The target is the single-stranded DNA-binding protein from Lactobacillus.

Target sequence: MVNKVTLTGFLASDPEKMFKDGCWSYTRMAVRCDEVIAECITTNLRVSDLLRTIQRGDPITIKGSLTNDYRVQVNWVTSPKFKYRRVPDNVQDIDDVWWD

Starting binder: DNPNSGGIRTIKRYLRKIKKEIAKKKIKSRKGRRLVRRIKRLYRRIKRLYYNGKLTARQYRRFLRRLKRYLRKLRRIKN

A model of the two together, with the target as the first chain:
């Protein structure tokens, strides 16, 4: 059985972190693709970190799967804007903290 | 305080605190060295999961709790 969604379009909202009990739970955003607006979420930390570097109106491609409530659970993201926006330290690899 | 939740930066911050404590304590005991090895294994696991795009929100929460616990254990070790 196949449940795979790939959408290329534009962010229809700024990505927003959602918390439960003071701890990050998921990040949500909307993606416009042609005439459709897809409600998307991600529980993937790297995807969430990347999403914080882009905003409403930015081009985006996402990959994921359709959930029971017809949202897209995103596990992969890219954008041409990743190269043009200054990346905050919080999206860098963690290699720089290793002492050995 | 809460704006730094839900990102790799929070994990990096705890790892930096842990690294600082290890250097400060000059750990020599067998139990202490075992704790350090355990922490390094957790770091490598977090790195692999994050780098491969497989670190989930559930794992994030669990790993943060472990890092906080390890930091507390390190701080109780006398110099």
């Amino acid at each position: 059985m196949v449940n795979k969604v790939t959408l290329t379009g534009f962010l229809a909202s700024d990505p927003e972190k959602m918390f439960k009990d003071g701890c990050w739970s998921y990040t949500r955003m909307a993606v416009r693709c042609d005439e459709v607006i897809a409600e998307c979420i991600t529980t993937n930390l790297r995807v969430s970190d990347l999403l914080r570097t882009i905003q409403r109106g930015d081009p985006i491609t996402i990959k994921g799967s359709l959930t029971n409530d017809y949202r897209v659970q995103v596990n992969w993201v890219t954008s041409p804007k990743f190269k043009y926006r200054r990346v905050p330290d919080n999206v860098q690899d963690i290699d720089d903290v290793w002492w050995d | 305080d809460n704006p730094n939740s839900g990102g790799i930066r929070t994990i990096k911050r705890y790892l930096r605190k842990i690294k600082k404590e290890i250097a400060k304590k000059k750990i020599k005991s067998r139990k202490g060295r075992r704790l350090v090895r355990r922490i390094k294994r957790l770091y490598r696991r977090i790195k692999r999961l994050y780098y491969n795009g497989k670190l989930t929100a559930r794992q994030y929460r669990r790993f943060l709790r472990r890092l906080k616990r390890y930091l507390r254990k390190l701080r109780r070790i006398k110099n």

All structures and binding outcomes here come from computational prediction, not from measurement.

The first variant is G7R+K12R. The binder's Gly7, in the loop before helix 1, only grazes the target's Leu45 and Asp49, while Lys12 on helix 1 lies against the target's Ile94 and Val97, hydrogen bonds to the Asp93 backbone and forms a salt bridge with Asp96. The pair is predicted to weaken binding greatly, leaving no reliable pose. Since arginine keeps lysine's charge, crowding at position 7 is a plausible cause, though neither substitution is isolated.

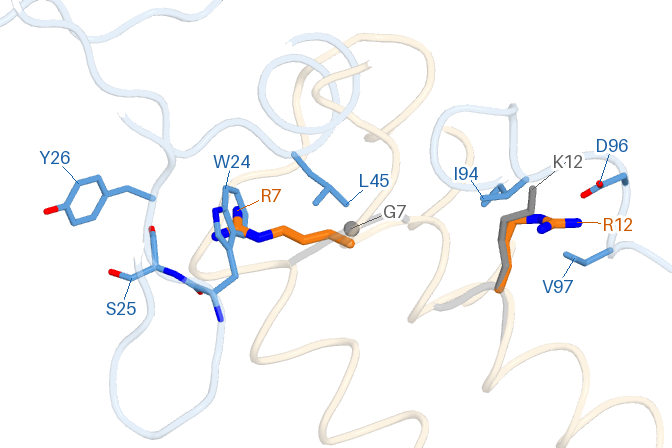
G7R and K12R on the starting pose near the target's Leu45, Ile94, Asp96 and Val97, with old side chains gray, new ones orange and target residues blue. Each close-up shows one of several predicted models, with close polar atoms joined by dashes; the text goes by what most predictions agree on, which may be fewer bonds.

A57L enlarges an alanine on binder helix 3 that touches the target's Trp24 and Thr43 and makes a backbone-to-backbone hydrogen bond with Thr43. This is computed to be strongly unfavorable, and the binder's placement becomes uncertain. With the surrounding residues as they are, leucine may be hard to fit without disturbing that bond.

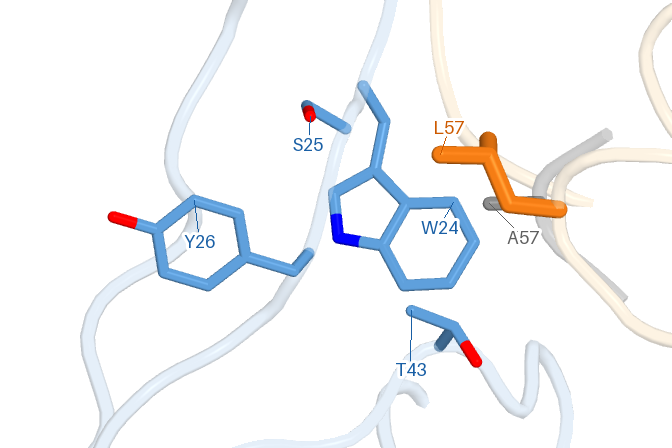
A57L beside the target's Trp24, Ser25, Tyr26 and Thr43.

G6F puts an aromatic ring on a binder loop glycine that skims the target's Lys17, Trp24, Leu45, Ser48 and Asp49. Binding is predicted to weaken sharply, and no clear bound arrangement emerges. A glycine close to so much of the target probably marks a tight spot, or a backbone turn that other residues make less easily.

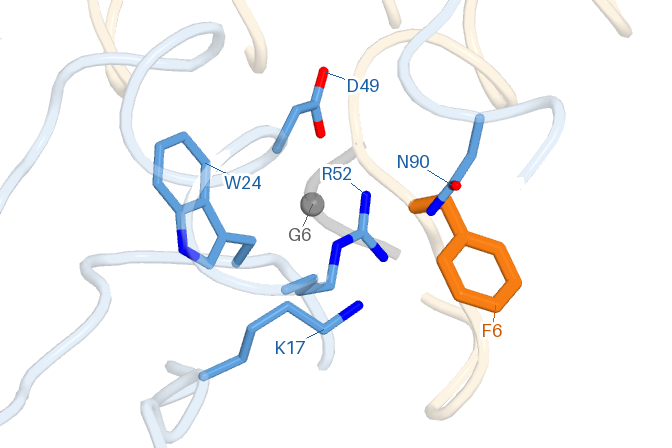
G6F on the starting pose, near the target's Lys17, Trp24 and Asp49.

Y60K replaces a tyrosine on binder helix 3 that rests on the target's Cys23, Trp24 and Leu45. The substitution is computed to be highly unfavorable, with no dependable pose. This patch is largely nonpolar, so a flexible, charged lysine is probably a poor stand-in for a ring.

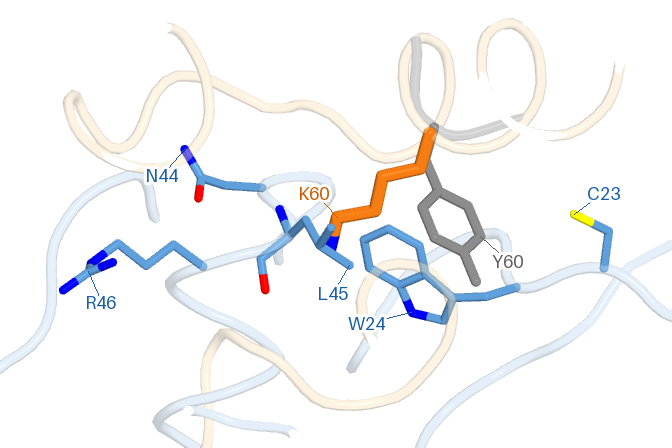
Y60K on the starting pose, with the target's Cys23, Trp24 and Leu45.

In S5N+L15I, the binder's Ser5 starts out touching the target's Phe19 and hydrogen bonding through its backbone to Lys17, and Leu15 on helix 1 contacts the target's Val97. Together they are predicted to strengthen binding, and this becomes the working design. Asn5 keeps the serine's contacts, while Ile15 moves to the target's Trp98. The binder's Lys12 loses its links to the target's Asp93, Asp96 and Val97. A nonpolar contact with tryptophan may help, but the contacts do not clearly explain the gain.

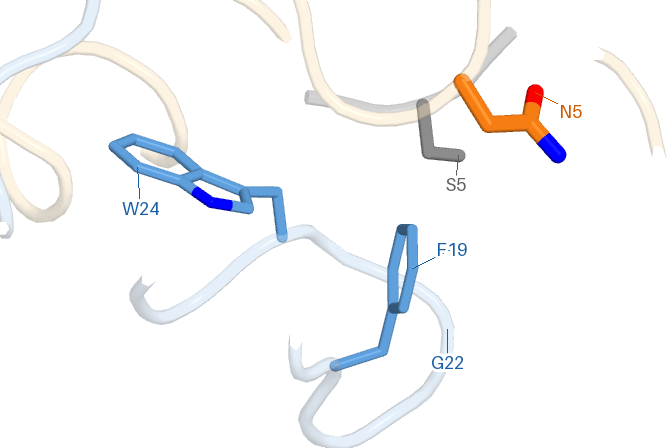
S5N near the target's Phe19, Gly22 and Trp24.

G6Q+I8L+F63Y changes the binder's Gly6, still skimming the target around Lys17 and Trp24; Ile8, which sits on the target's Leu45 and Asp49 and bonds to Asp49 through its backbone; and Phe63, which has no lasting target contact. A large weakening of binding is predicted. The binder shifts, and Gln6 reaches the target's Phe19, Trp24 and Arg52. The binder's Ile15 and Lys19 pick up the target's Trp99, and Tyr63 stays out of contact. However, Leu8 keeps only the backbone bond, and Asn5 loses its bond to the target's Lys17. Those losses may outweigh the additions.

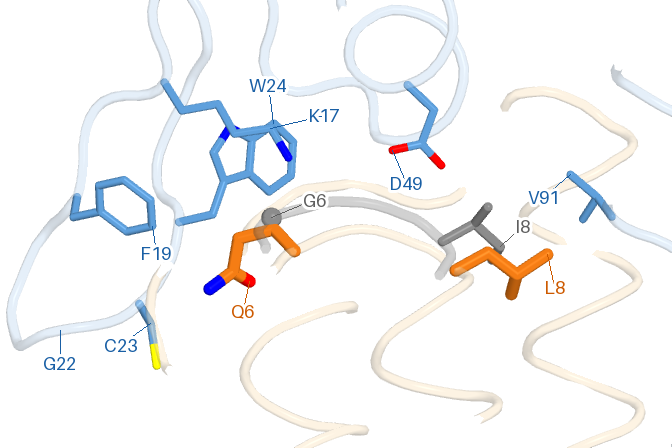
G6Q and I8L with the target's Lys17, Phe19, Trp24 and Asp49.

Y50H+Y60F alters two binder tyrosines. Tyr50 on helix 2 lies across the target's Leu45, Arg46 and Asp49 and hydrogen bonds to Asp49, while Tyr60 covers Cys23, Trp24 and Leu45. The combination is computed to be very unfavorable, and the binder finds no trustworthy position. Histidine is shorter and more polar than tyrosine and may preserve neither the packing nor the bond, but this variant alone cannot apportion the loss.

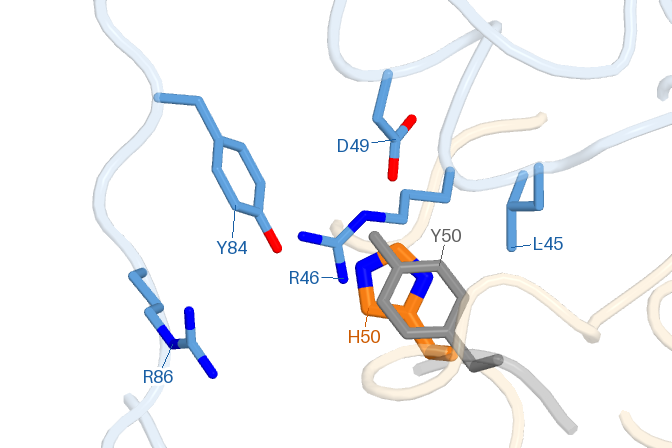
Y50H beside the target's Leu45, Arg46 and Asp49.

G53Y adds a large side chain to the loop between binder helices 2 and 3, where the glycine backbone hydrogen bonds to the target's Asn44. It is predicted to weaken binding substantially, with no well-defined complex. In this version of the binder, the loop may be unable to seat a ring while holding that bond.

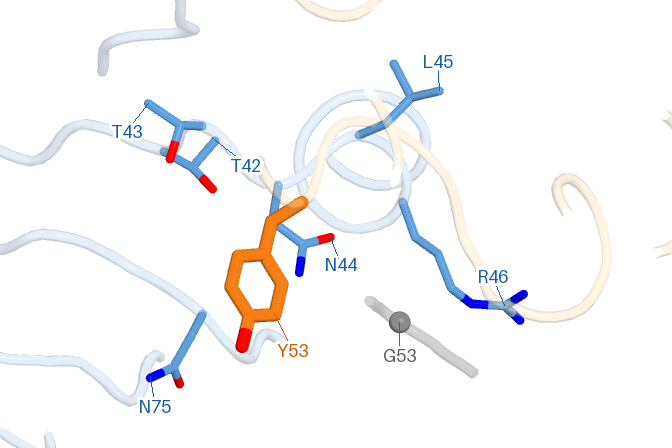
G53Y on the working design's pose, near the target's Asn44, Leu45 and Arg46.

R9E+K40R+L55N touches three parts of the binder. Arg9 sits near the like-charged Arg52 of the target, Lys40 leans on the target's Trp99, and Leu55 both packs against the target's Leu45 and pairs with its backbone. The set is computed to be severely unfavorable, and the pose is unresolved. Glutamate should ease the charge repulsion, so a polar asparagine against Leu45 is the more natural suspect, though it is not tested separately.

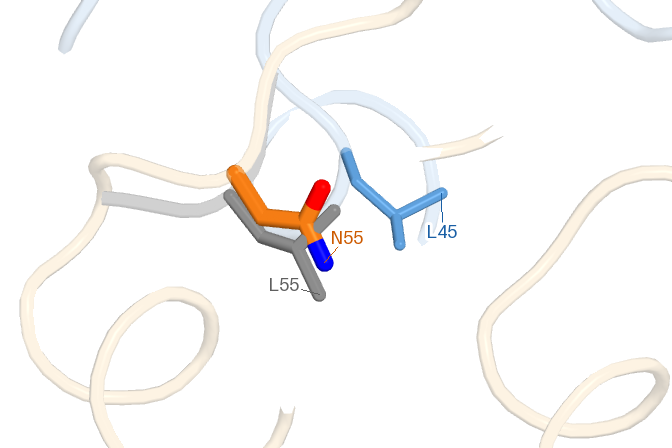
L55N next to the target's Leu45.

A57L is now tried on the design carrying S5N+L15I, where the binder's Ala57 touches the target's Trp24, Ser25 and Thr43 and keeps its backbone bond to Thr43. Again binding is predicted to weaken greatly, with no settled pose. The substitutions at positions 5 and 15 apparently do little to help leucine fit here.

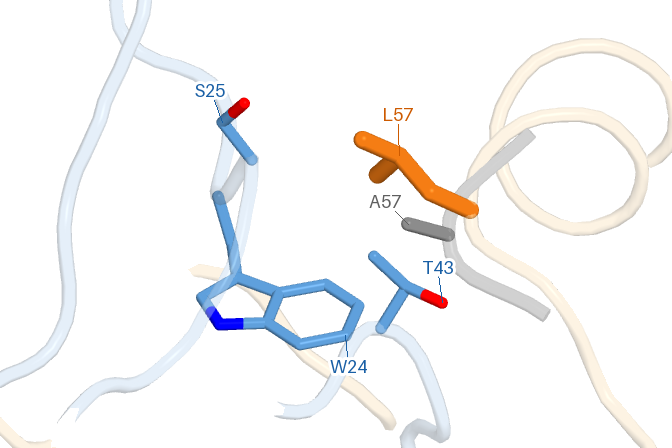
A57L with the target's Trp24, Ser25 and Thr43.

L55M+Y60F makes conservative changes to the binder's Leu55, which holds the target's Leu45 by side chain and backbone, and Tyr60, which also touches Leu45 along with Cys23 and Trp24. The pair is computed to be strongly unfavorable, and the binder cannot be placed with confidence. Both new residues are nonpolar, which suggests that exact shape matters around the target's Leu45.

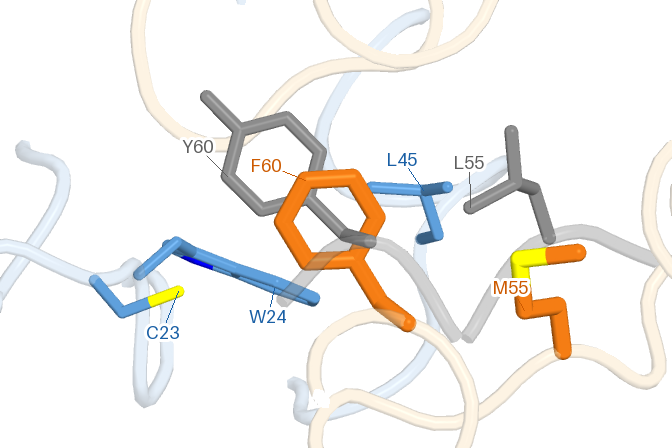
L55M and Y60F around the target's Cys23, Trp24 and Leu45.

Y60F by itself removes only the hydroxyl from the binder ring lying on the target's Cys23, Trp24 and Leu45. It is predicted to weaken binding, though less drastically. Phe60 keeps Trp24 and Leu45 but loses Cys23, which may be the cost, while the binder's Lys19 gains the target's Trp99. By comparison, Y50H and L55M each appear to have added damage of their own when paired with Y60F.

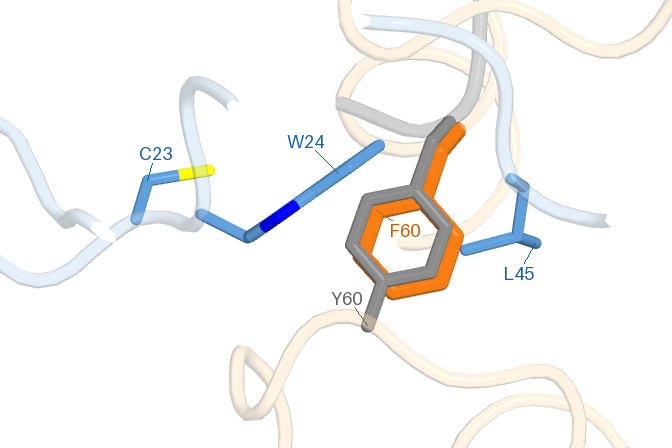
Y60F against the target's Cys23, Trp24 and Leu45.

P3E+Y43V changes the binder's Pro3, whose backbone hydrogen bonds to the target's Arg52, and Tyr43 on helix 2, which lies against the target's Ile94 and Asp95 and bonds to their backbone. This variant is computed to be unfavorable. The pose moves, Glu3 makes no stable contact, and Val43 meets the target's Trp98 and Trp99. The binder's Lys12, Ile15 and Lys19 all engage the target's Val97. Losing the proline's rigidity and its bond to Arg52 could offset these gains, but valine may also contribute.

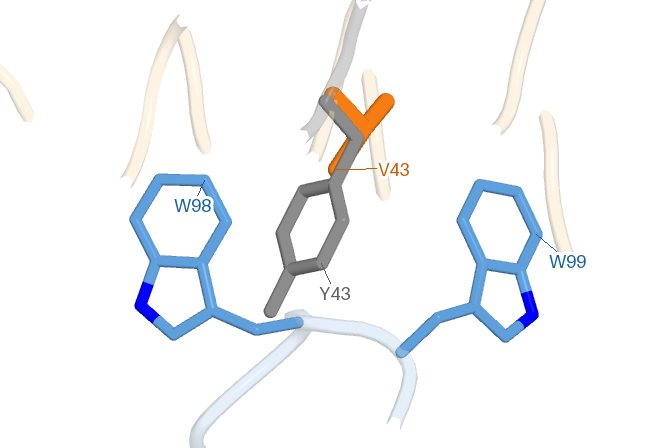
Y43V with the target's Trp98 and Trp99, the earlier binder overlaid on the new pose.

Y43S swaps the same binder tyrosine, with its hold on the target's Ile94 and Asp95, for a small polar residue and leaves Pro3 alone. Binding is predicted to strengthen, and the working design now carries S5N+L15I+Y43S. In a shifted pose, Ser43 touches the target's Trp99, as does the binder's Lys19. The binder's Lys12 and Ile15 gain the target's Val97, while Ile8 stops packing on Asp49. Removing the ring probably lets the target's C-terminal tail settle between helices 1 and 2. Similar contacts appear with P3E+Y43V, however, so they are not sufficient alone.

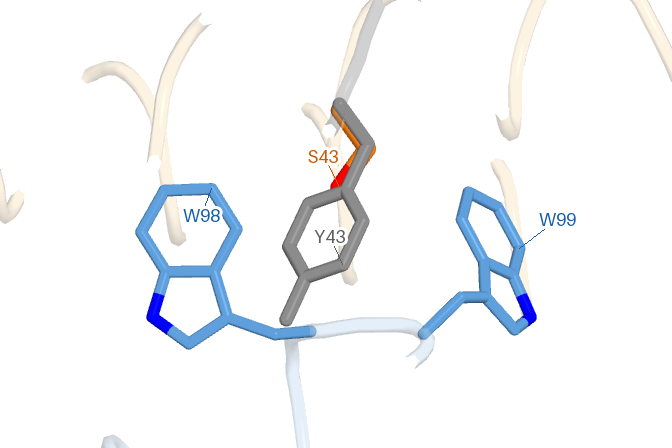
Y43S with the target's Trp98 and Trp99, the earlier binder overlaid on the new pose.

I8F+K40F+G53S involves the binder's Ile8, now touching the target's Leu45 and Trp98 and still bonded to Asp49; Lys40, on the target's Trp99; and Gly53, bonded to the target's Asn44. Predicted binding is essentially unchanged, and the working design stays. The pose shifts: Phe8 loses Trp98, Phe40 touches both tryptophans, and Ser53 keeps the backbone bond. The binder's Lys19 and Ile39 gain the target's Trp98, but other helix 1 contacts with Val97 and Trp99 disappear. It looks like an even trade, and it suggests that position 53 need not be glycine.

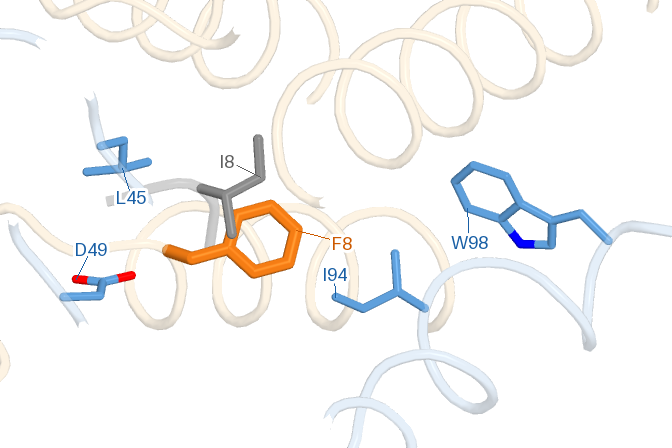
I8F among the target's Leu45, Asp49, Ile94 and Trp98.

G7W+R61A replaces the binder's Gly7, which brushes the target's Lys17, Leu45 and Asp49, and Arg61 on helix 3, which forms a salt bridge with the target's Asp21 and touches Cys23. The result is computed to be very unfavorable, with no credible pose. Bulk at position 7 is again suspect, as with arginine, but the lost salt bridge could matter too.

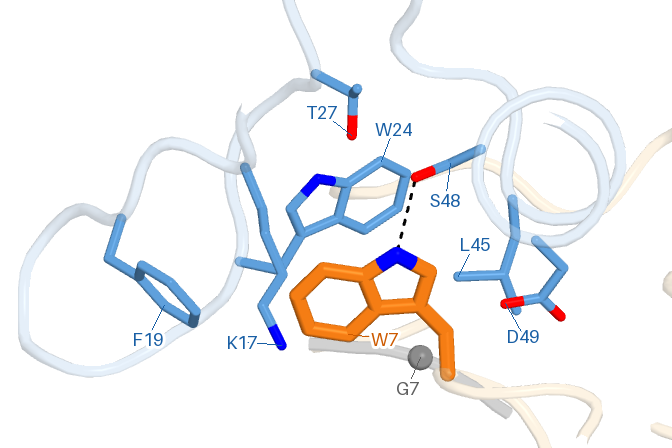
G7W near the target's Lys17, Trp24, Leu45 and Asp49.

G6A+R9F+K47R changes the binder's closely approaching Gly6; Arg9, in faint contact with the target's Arg52, Asn90 and Ile94; and Lys47, which rests on the target's Trp98. It is predicted to weaken binding. Yet Phe9 packs on the target's Asn90, Val91 and Ile94, Arg47 keeps Trp98 and adds a salt bridge to Asp100, and the binder's Tyr51 gains Trp98. Ala6 only grazes the surface. The contacts do not explain the decline, although it fits the pattern of every variant that replaces Gly6.

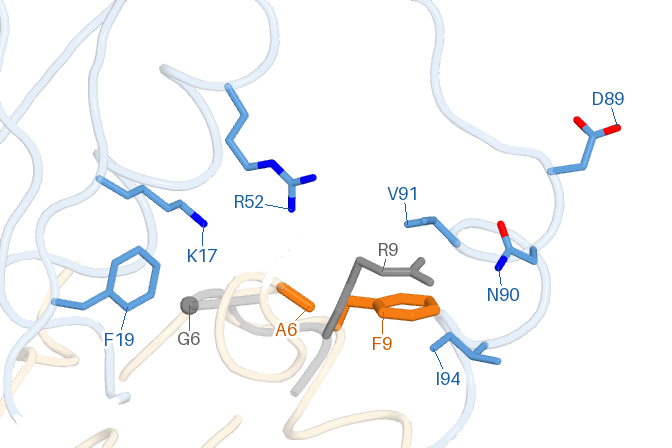
G6A and R9F near the target's Lys17, Arg52, Asn90, Val91 and Ile94.

G53Y+A57L+Y60F combines three familiar substitutions. Beforehand, the binder's Gly53 bonds to the target's Asn44, Ala57 touches the target's Trp24, Ser25 and Thr43, and Tyr60 covers Cys23, Trp24 and Leu45. The trio is computed to be favorable and becomes the working design. Tyr53 keeps the Asn44 bond and spreads over the target's Arg46, Val47, Leu50 and Trp76. Leu57 keeps its contacts, including the Thr43 backbone bond, and adds Tyr26 and Leu45, while Phe60 retains only Leu45. The binder's Ile11 and Tyr51 gain the target's Trp98, and Arg61 bonds to the Trp24 backbone.

Each of these substitutions was predicted to hurt alone. Perhaps the smaller Phe60 leaves space for Leu57, and the repacked region lets Tyr53 settle. The single substitutions all preceded Y43S, though, so the altered pose may also be what permits them.

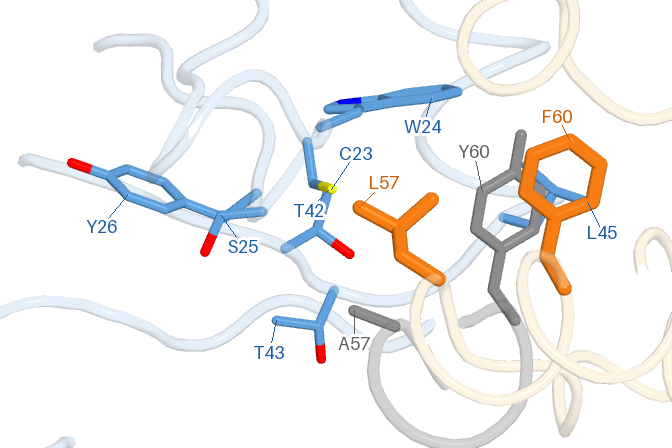
A57L and Y60F against the target's Trp24, Ser25, Tyr26, Thr43 and Leu45.

This is the best design overall. It carries S5N+L15I+Y43S+G53Y+A57L+Y60F, has a confidently modelled interface, and is predicted to bind far better than the starting binder.

Final binder: DNPNNGGIRTIKRYIRKIKKEIAKKKIKSRKGRRLVRRIKRLSRRIKRLYYNYKLTLRQFRRFLRRLKRYLRKLRRIKN

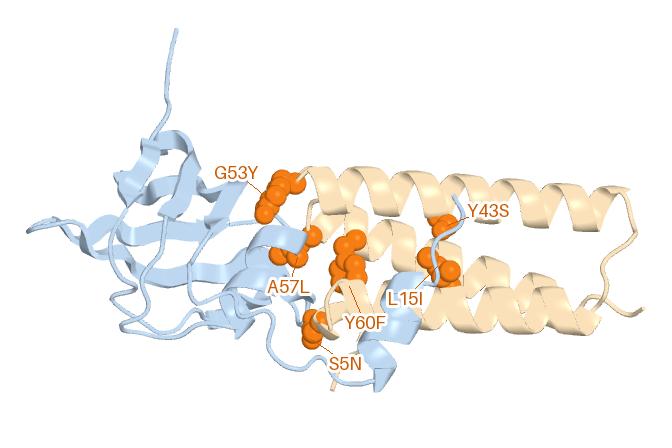
The whole final complex, with the target pale blue, the binder pale orange and the substituted side chains as orange spheres.

The predictions favor a binder that surrounds the target's Leu45 with well-fitted nonpolar and aromatic side chains, here Ile8, Tyr50, Leu55, Leu57 and Phe60. Hydrogen bonds hold that patch in register: the binder backbone at positions 53, 55 and 57 meets the target's Asn44, Leu45 and Thr43, while Tyr50 and the Ile8 backbone engage Asp49. Tyrosine at 53, leucine at 57 and phenylalanine at 60 are favored as a group, with serine at 43 present, and cannot be assumed to help separately.

The other main contact is the target's tail, Val97, Trp98 and Trp99. Here the predictions favor a small residue at binder position 43, surrounded by isoleucines such as 11, 15, 22, 39 and 46 and by the long hydrocarbon stems of lysines 12, 19, 40 and 47.

They disfavor replacing the binder's Gly6, putting lysine at 60, or altering Tyr50 or Leu55, and they argue against bulk at 7, although the evidence for positions 7, 50 and 55 comes only from combined substitutions. Extra contacts alone are no guarantee of stronger predicted binding.